A protein surface that mixes hydrocarbon with charge poses a double problem: a partner must cover the nonpolar groups while compensating the polar ones for any water they lose. The site on this YqcC-like domain-containing protein from Enterobacterales was such a surface, its helices and loops presenting aromatic and aliphatic side chains among arginines, acids and backbone carbonyls. The binder was a nanobody.

Target sequence: MTPEQLITQRLEQVEAVLREHDLWQSTPPDPSAFDSREPFCLDTLEPLQWLQWVLIPRMHALIAARHPLPQNFAVAPYYEVALVPDQPGVAPLLLTLRQLDALLKDAAV

Starting nanobody: QLQLVETGGGLVKPGGSLRLSCVVSGFISINYAMAWVRQAPGKELEWVSDIWPLFGLTYYADSVKGRFTISTDNAKNTLYLQMSSLKPEDTAVYYCARGGGGTPSGAAYWGQGTQVTVSS

Folding the sequences together gives this model.
Amino acid sequence: MTPEQLITQRLEQVEAVLREHDLWQSTPPDPSAFDSREPFCLDTLEPLQWLQWVLIPRMHALIAARHPLPQNFAVAPYYEVALVPDQPGVAPLLLTLRQLDALLKDAAV
Amino acid sequence: QLQLVETGGGLVKPGGSLRLSCVVSGFISINYAMAWVRQAPGKELEWVSDIWPLFGLTYYADSVKGRFTISTDNAKNTLYLQMSSLKPEDTAVYYCARGGGGTPSGAAYWGQGTQVTVSS
């Protein structure tokens, strides 16, 4: 499979993990929440909201535009600090995010 | 209410330079890609360049590579297109655009445009 196909599969797995553990939201945040000046929208979005409503759709859009993939982008380190490790769904989510980061690093070669 | 306002267009001779500005109401968020799109008289819209701040990436159409540079200044909430070595075929209305929130679709918000005319 191409790097883009592997990353798409991993993004779908992130969504699946969130859904499986009732962490996937059906209603989007208020549109103003996306206009944060803070990284990861720290003042307006919860960490998993930023993952669902910003990161996942932006990565899909980048792949759909057929643009080259980012070289120095990693997301797992933020979630390793921001999430409580023993909560249901967090361990499989962190594993999946580490796999996503590894695919992005390999694609940059 | 998101608003995008383009300025900096005008009449310039071939080989000249212009810098277009797009002021964003509020601020430029790292979470959204932004783009320049142009429309020449009687032609379809043409994507020119985009910037993806979340990923640190910029892209250009082949017709403008090496001549145009996209950038942002977050302190001024402004997207720029620096144009150099301008050609008559660069004559168009230039629009800035921003993608929507959680949708995969293209640009969701557009400015009113600024006219660039390259003529002797």

All structures and binding outcomes described here were predicted from models of the complex, and none was measured. Residues are numbered sequentially along each chain, not by an antibody convention. Each mutant was made from and compared with the parent, the best design up to that point, and its mutations were carried forward only if it replaced that parent.

The first mutation, L57V, shortened a CDR2 leucine that rested on target Pro70. Predicted binding was enhanced, and the mutant became the parent. Val57 lay against the same proline, so the contacts did not explain the gain.

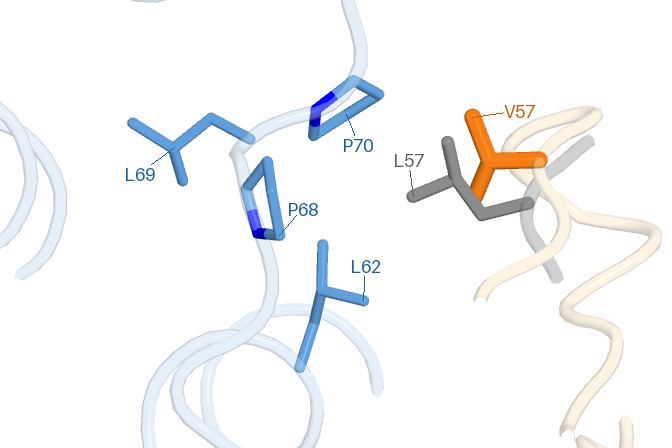
L57V, with the old side chain in gray, the new one in orange, and target Leu62, Pro68, Leu69 and Pro70 in blue. Each close-up shows one of several predicted models, with close polar atoms joined by dashes; the text counts only contacts that most of the models share.

A33Y placed a large ring at a CDR1 position where alanine had made no lasting contact with the target. For predicted binding, it was very harmful. The mutant could not be placed reliably on the target, perhaps because there was too little room for tyrosine.

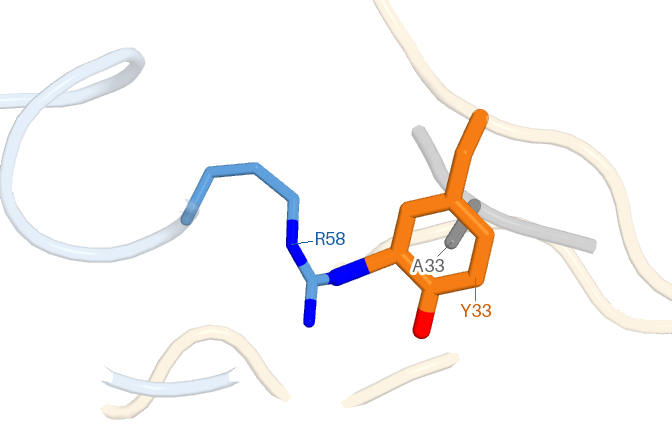
A33Y, shown with target Arg58.

Y32H, A33S and V57Y were made together. In the parent, Tyr32 touched target Phe34 and hydrogen-bonded to Asp35, Ala33 had no steady partner, and Val57 met target Pro70. The combination was predicted to destabilize binding. Tyr57 reached target Leu62, Leu69 and Pro70 and bonded to the Pro68 backbone, His32 bonded to the backbone of target Phe34, and Ser33 grazed target Arg58. The nanobody also shifted: its Ser29 and Asn31 found new backbone partners, but Asn31 lost target Trp50, Val54 and Arg58. That displacement may have outweighed the additions.

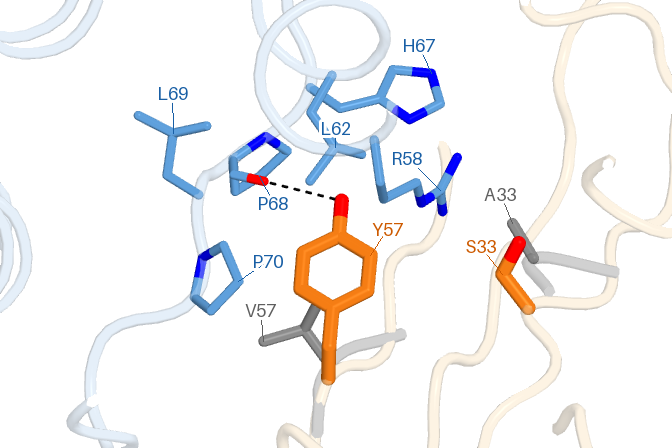
V57Y and A33S, with target Arg58, Leu62 and the loop from His67 to Pro70.

The next mutant combined F27H, L54I and A107M. Binder Phe27 had lain along target Asp35, Ser36 and Arg37, and binder Leu54 against target Trp50, Arg58 and Phe73; Ala107 in CDR3 had no regular contact. Modeled binding was enhanced, and all three mutations passed into the parent. His27 stayed against Asp35 and Arg37 and hydrogen-bonded to the Asp35 backbone, Ile54 kept Trp50 and Arg58, and Met107 found no steady partner. Binder Asn77 gained a hydrogen bond to target Arg37, while binder Arg98 lost a salt bridge to target Asp35. A polar ring plausibly suited this charged edge, but no single mutation could be credited.

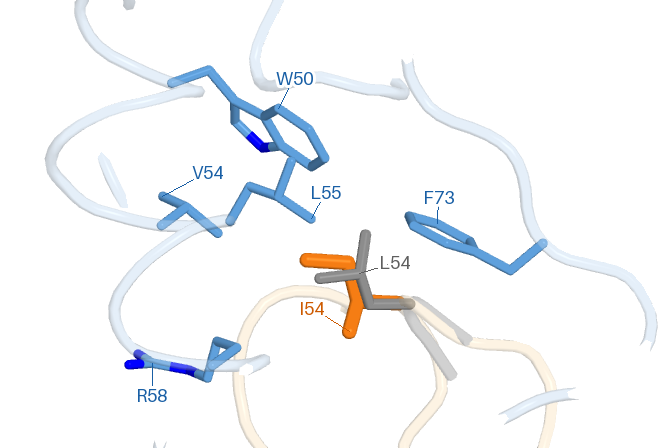
L54I, with target Trp50, Val54, Leu55, Arg58 and Phe73.

Y32D put a carboxylate in place of the ring that leaned on target Phe34. This was computed to be very harmful to binding. Asp32 formed a salt bridge with target Arg58, and binder Arg98 recovered its bridge to Asp35. However, binder Asn31 lost target Phe34 and Val54, and binder Trp47 lost target His67. Ion pairs must repay the cost of shedding water, and these apparently could not also make up for the lost packing.

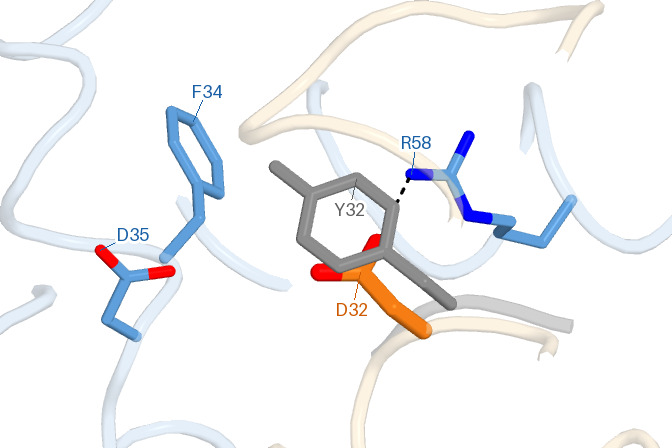
Y32D, with target Phe34, Asp35 and Arg58.

Y59L replaced a CDR2 tyrosine that contacted target Leu62, His67 and Pro68 and hydrogen-bonded to the Pro68 backbone. The predicted effect was strongly destabilizing. No dependable binding geometry emerged. Leucine retained hydrophobicity but offered neither a flat ring nor a hydroxyl, and either loss could have mattered.

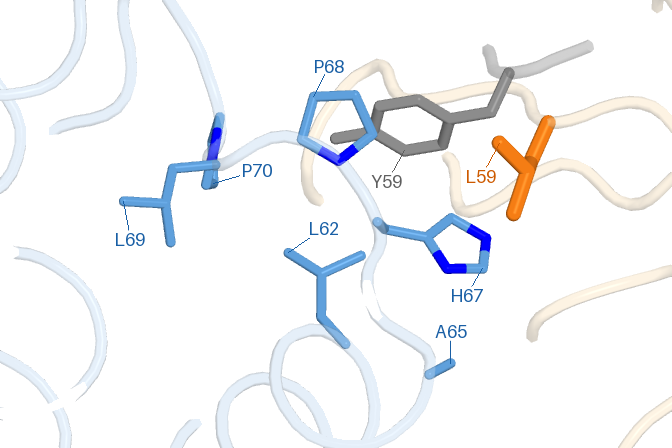
Y59L, with target Leu62, Ala65, His67 and Pro68 among the residues drawn.

In mutant D50T, threonine replaced the binder aspartate that touched and hydrogen-bonded to target His67. Predicted binding was greatly diminished. The model left the nanobody's position uncertain. Threonine can form hydrogen bonds, but its neutral hydroxyl was probably a poor substitute for a carboxylate facing an imidazole.

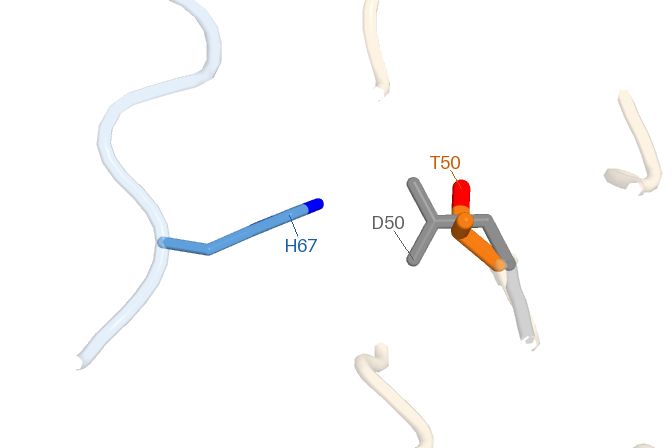
D50T laid onto the parent's pose, beside target His67.

W52V removed the CDR2 indole that spanned target Ala61, Leu62 and His67. For modeled binding, the mutation was severely harmful. It yielded no well-defined complex, presumably because a small branched side chain could not cover the same stretch of helix and loop.

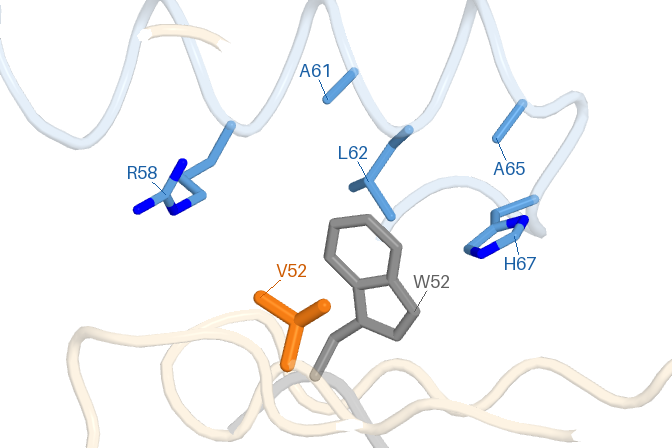
W52V, with target Arg58, Ala61, Leu62, Ala65 and His67.

N31V changed a CDR1 asparagine that touched target Val54 and hydrogen-bonded to target Trp50, to the Phe34 backbone and, through its own backbone, to Arg58. The change was predicted to stabilize binding, and this mutant became the parent. Val31 gave up those bonds and nestled against target Phe34 and Val54. Nearby, binder Ser29 came against target Asp35, and binder Ile30 formed a main-chain hydrogen bond with target Ser36. A small nonpolar group probably matched these hydrophobic neighbors better than an amide, which is costly to dehydrate.

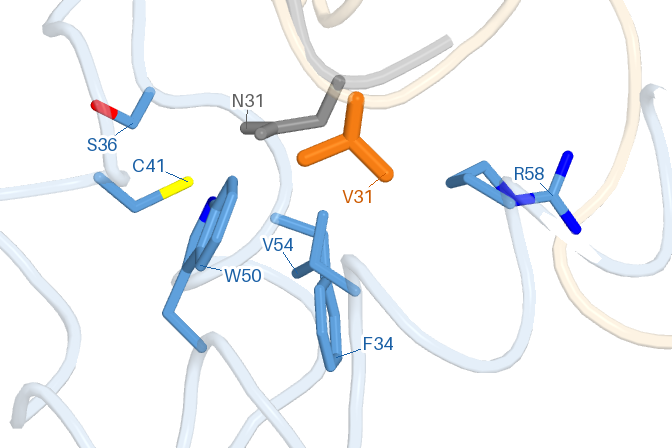
N31V, with target Phe34, Ser36, Cys41, Trp50, Val54 and Arg58.

V31N, I54L and M107A restored three starting residues. Val31 had touched target Phe34 and Val54, Ile54 had met target Trp50, Val54 and Arg58, and Met107 had no persistent contact. Computed binding was diminished. Asn31 regained its bonds to Phe34 and Trp50, and binder Arg98 and Gly100 renewed polar contacts with target Asp35 and Arg58, respectively. However, Leu54 did not reach target Val54, and the recent gains at binder Ser29 and Ile30 disappeared. This agreed with a preference for valine at position 31, although the three effects were not separable.

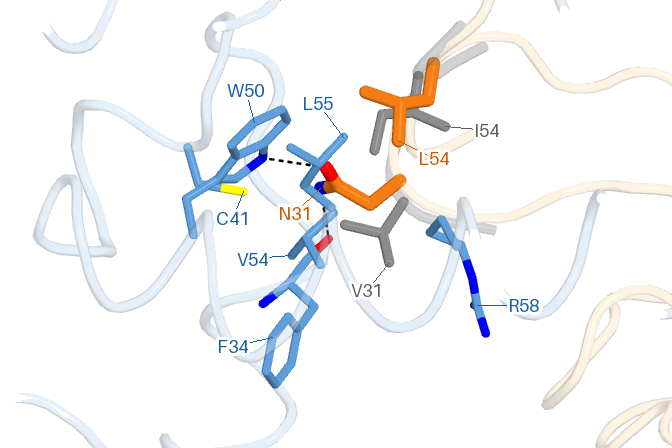
I54L and V31N, with target Phe34, Cys41, Trp50, Val54, Leu55 and Arg58.

S29H, W52Q and G101Q altered one residue in each CDR. Ser29 had bonded to the backbone of target Phe34 and touched Asp35, Trp52 had covered target Ala61, Leu62 and His67, and Gly101 had only brushed target Arg58. The set was predicted to be highly destabilizing for binding. New contacts could not be assigned with confidence. Loss of the indole was a likely contributor, given W52V.

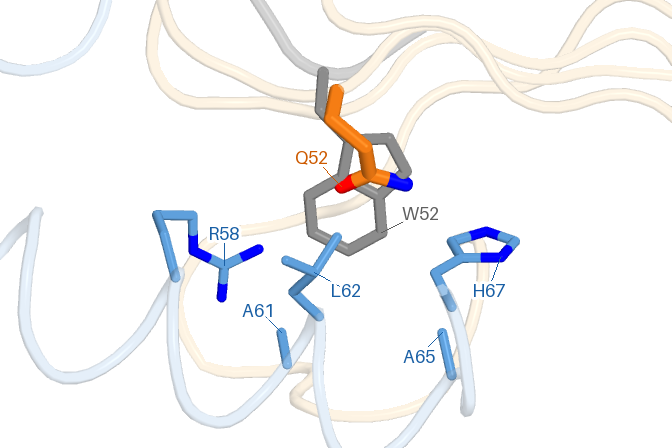
W52Q superimposed on the parent's pose, with target Arg58, Ala61, Leu62, Ala65 and His67.

Another mutant carried S29Q, V31Y and W52K, replacing the serine beside target Phe34 and Asp35, the valine against target Phe34 and Val54, and the tryptophan over target Ala61, Leu62 and His67. Expected binding fell sharply. No credible arrangement of the two proteins was found. Crowding in CDR1 and the exchange of an aromatic face for a charged chain were both possible causes.

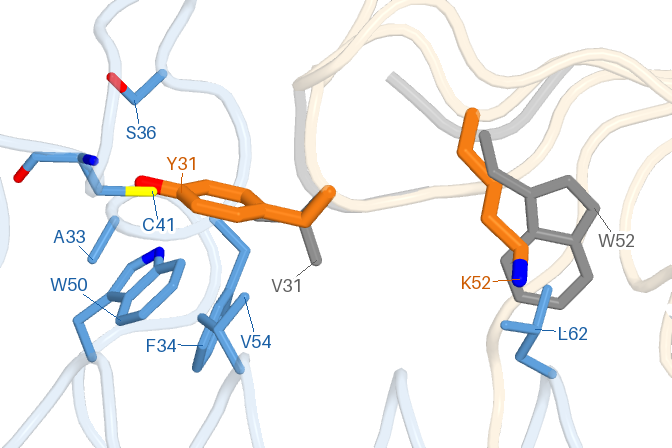
V31Y and W52K laid onto the parent's pose, with target residues including Phe34, Trp50, Val54 and Leu62.

F55Y added a hydroxyl to the CDR2 ring that sat among target Arg58, Met59, Leu62, Pro70 and Phe73. For predicted binding, this was very harmful. The mutant had no convincing placement on the target. The largely nonpolar pocket may have offered the hydroxyl neither space nor a hydrogen-bonding partner.

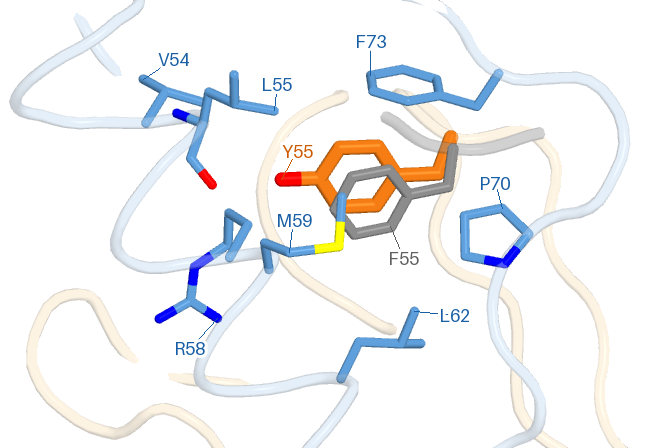
F55Y superimposed on the parent's pose, with target residues including Arg58, Met59, Leu62, Pro70 and Phe73.

F55V instead removed that ring from the same target neighbors. The computed effect on binding was strongly destabilizing. The complex was again poorly defined, and valine probably left the pocket underfilled. Together with F55Y, this suggested a site sensitive to both size and polarity.

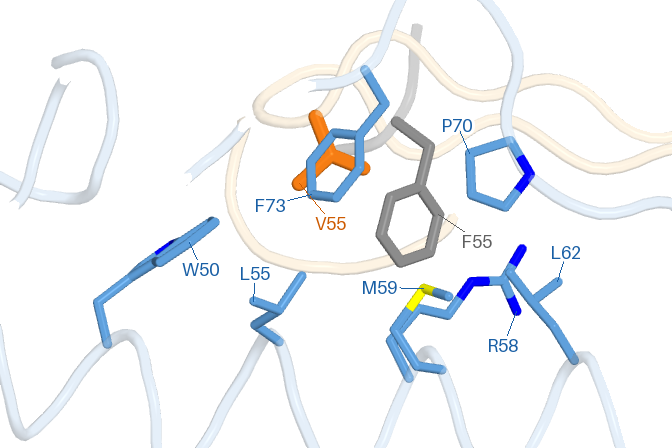
F55V, with target Trp50, Leu55, Arg58, Met59, Leu62, Pro70 and Phe73.

Mutant D50P exchanged the aspartate paired with target His67 for proline. Modeled binding was greatly diminished. No reliable interface remained to be examined. Proline could have distorted the nanobody's strand, but the similar result with threonine pointed to the missing carboxylate as a shared cause.

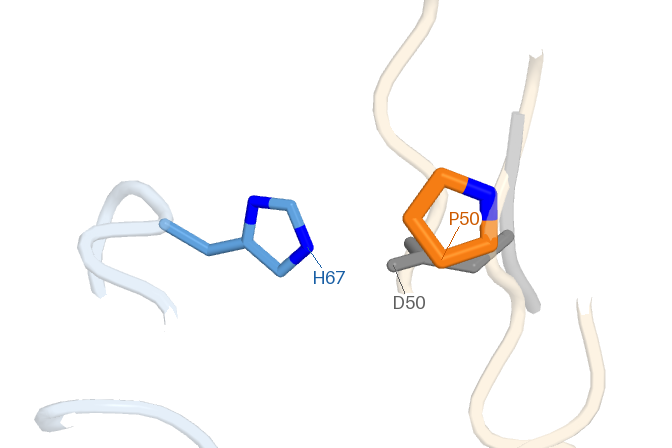
D50P laid onto the parent's pose, beside target His67.

H27F, I54L and G100P were introduced together. His27 had contacted target Asp35 and Arg37, Ile54 had met target Trp50, Val54 and Arg58, and Gly100 had scarcely reached that arginine. For predicted binding, the combination was harmful. Phe27 added target Ser36, while Leu54 and Pro100 kept their predecessors' partners. Binder Ser29 traded its packing against target Asp35 for a bond to the Ser36 backbone, and the backbone of binder Thr103 bonded to target Arg58. These contacts gave no clear reason for the decline.

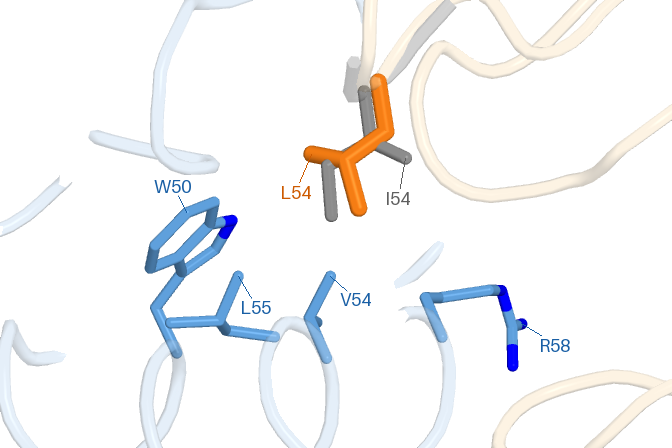
I54L, with target Trp50, Val54, Leu55 and Arg58.

I54R introduced a long, cationic side chain where isoleucine had lain against target Trp50, Val54 and Arg58. It was predicted to destabilize binding severely. The bound orientation was left in doubt. A positive charge was probably ill suited to a hydrophobic patch already flanked by an arginine.

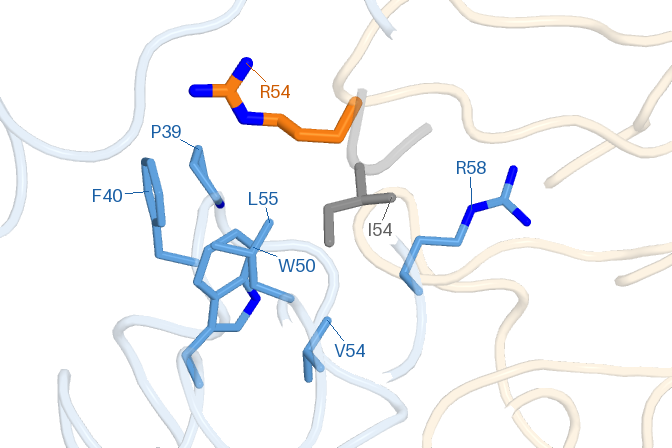
I54R, with target Pro39, Phe40, Trp50, Val54, Leu55 and Arg58.

W52Y, F55H and Y59S changed the CDR2 aromatics that converged on target Leu62 and, between them, covered neighbors including Met59, His67, Pro68 and Phe73. Predicted binding was much diminished. The model supported no firm contacts. Smaller, more polar side chains presumably broke up the aromatic cluster, although this mutant could not show whether tyrosine alone would serve at position 52.

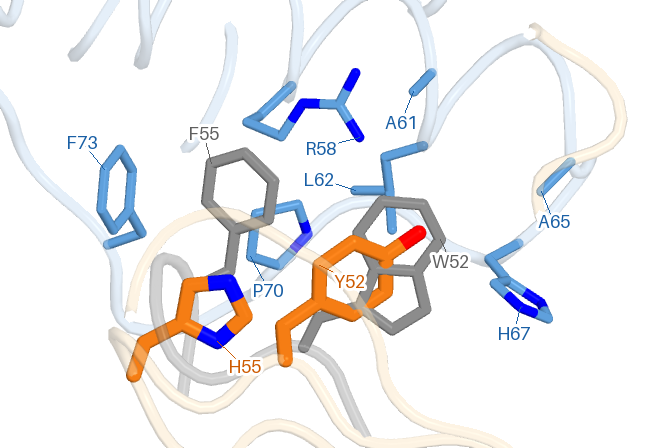
F55H and W52Y laid onto the parent's pose, with target residues including Arg58, Leu62, His67, Pro70 and Phe73.

The best design overall was the parent established by N31V, which carried F27H, N31V, L54I, L57V and A107M. Its predicted binding was far better than that of the starting nanobody, and its interface was modeled with moderate confidence.

Final nanobody: QLQLVETGGGLVKPGGSLRLSCVVSGHISIVYAMAWVRQAPGKELEWVSDIWPIFGVTYYADSVKGRFTISTDNAKNTLYLQMSSLKPEDTAVYYCARGGGGTPSGMAYWGQGTQVTVSS

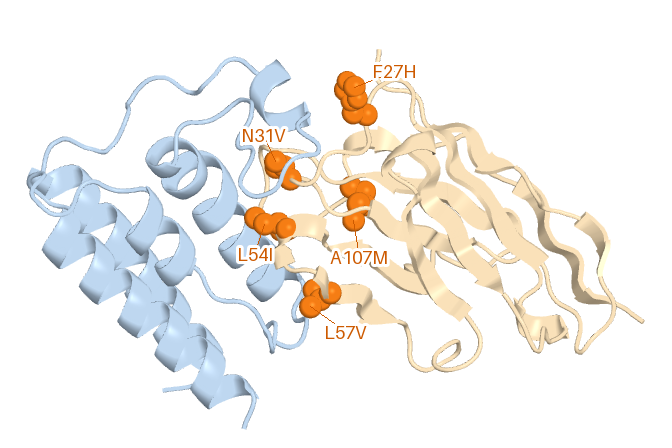
The final complex, with the target in pale blue, the binder in pale orange, and side chains that differ from the start as orange spheres.

The predictions favored a binder built around an aromatic CDR2: a broad tryptophan at position 52 over target Ala61, Leu62 and His67, an unsubstituted phenyl ring at 55 in the pocket lined by target Met59, Leu62 and Phe73, and a tyrosine at 59 reaching the backbone of target Pro68. Beside them, they favored an aspartate at 50 to pair with target His67. Every mutant that altered one of these four positions fared far worse.

Around that core, the models preferred compact, branched hydrophobic residues: valine at 31 against target Phe34 and Val54, and valine at 57 against target Pro70. Isoleucine at 54 and histidine at 27 were also part of the favored design, though their advantage over the starting residues was never isolated, and Met107 had no evident role at the interface. The predictions argued against bulk at binder position 33, a positive charge at 54, and trading the Tyr32 ring for a salt bridge. On this surface, additional polar contacts were no guarantee of better predicted binding, and preserving close nonpolar fit was the more dependable guide.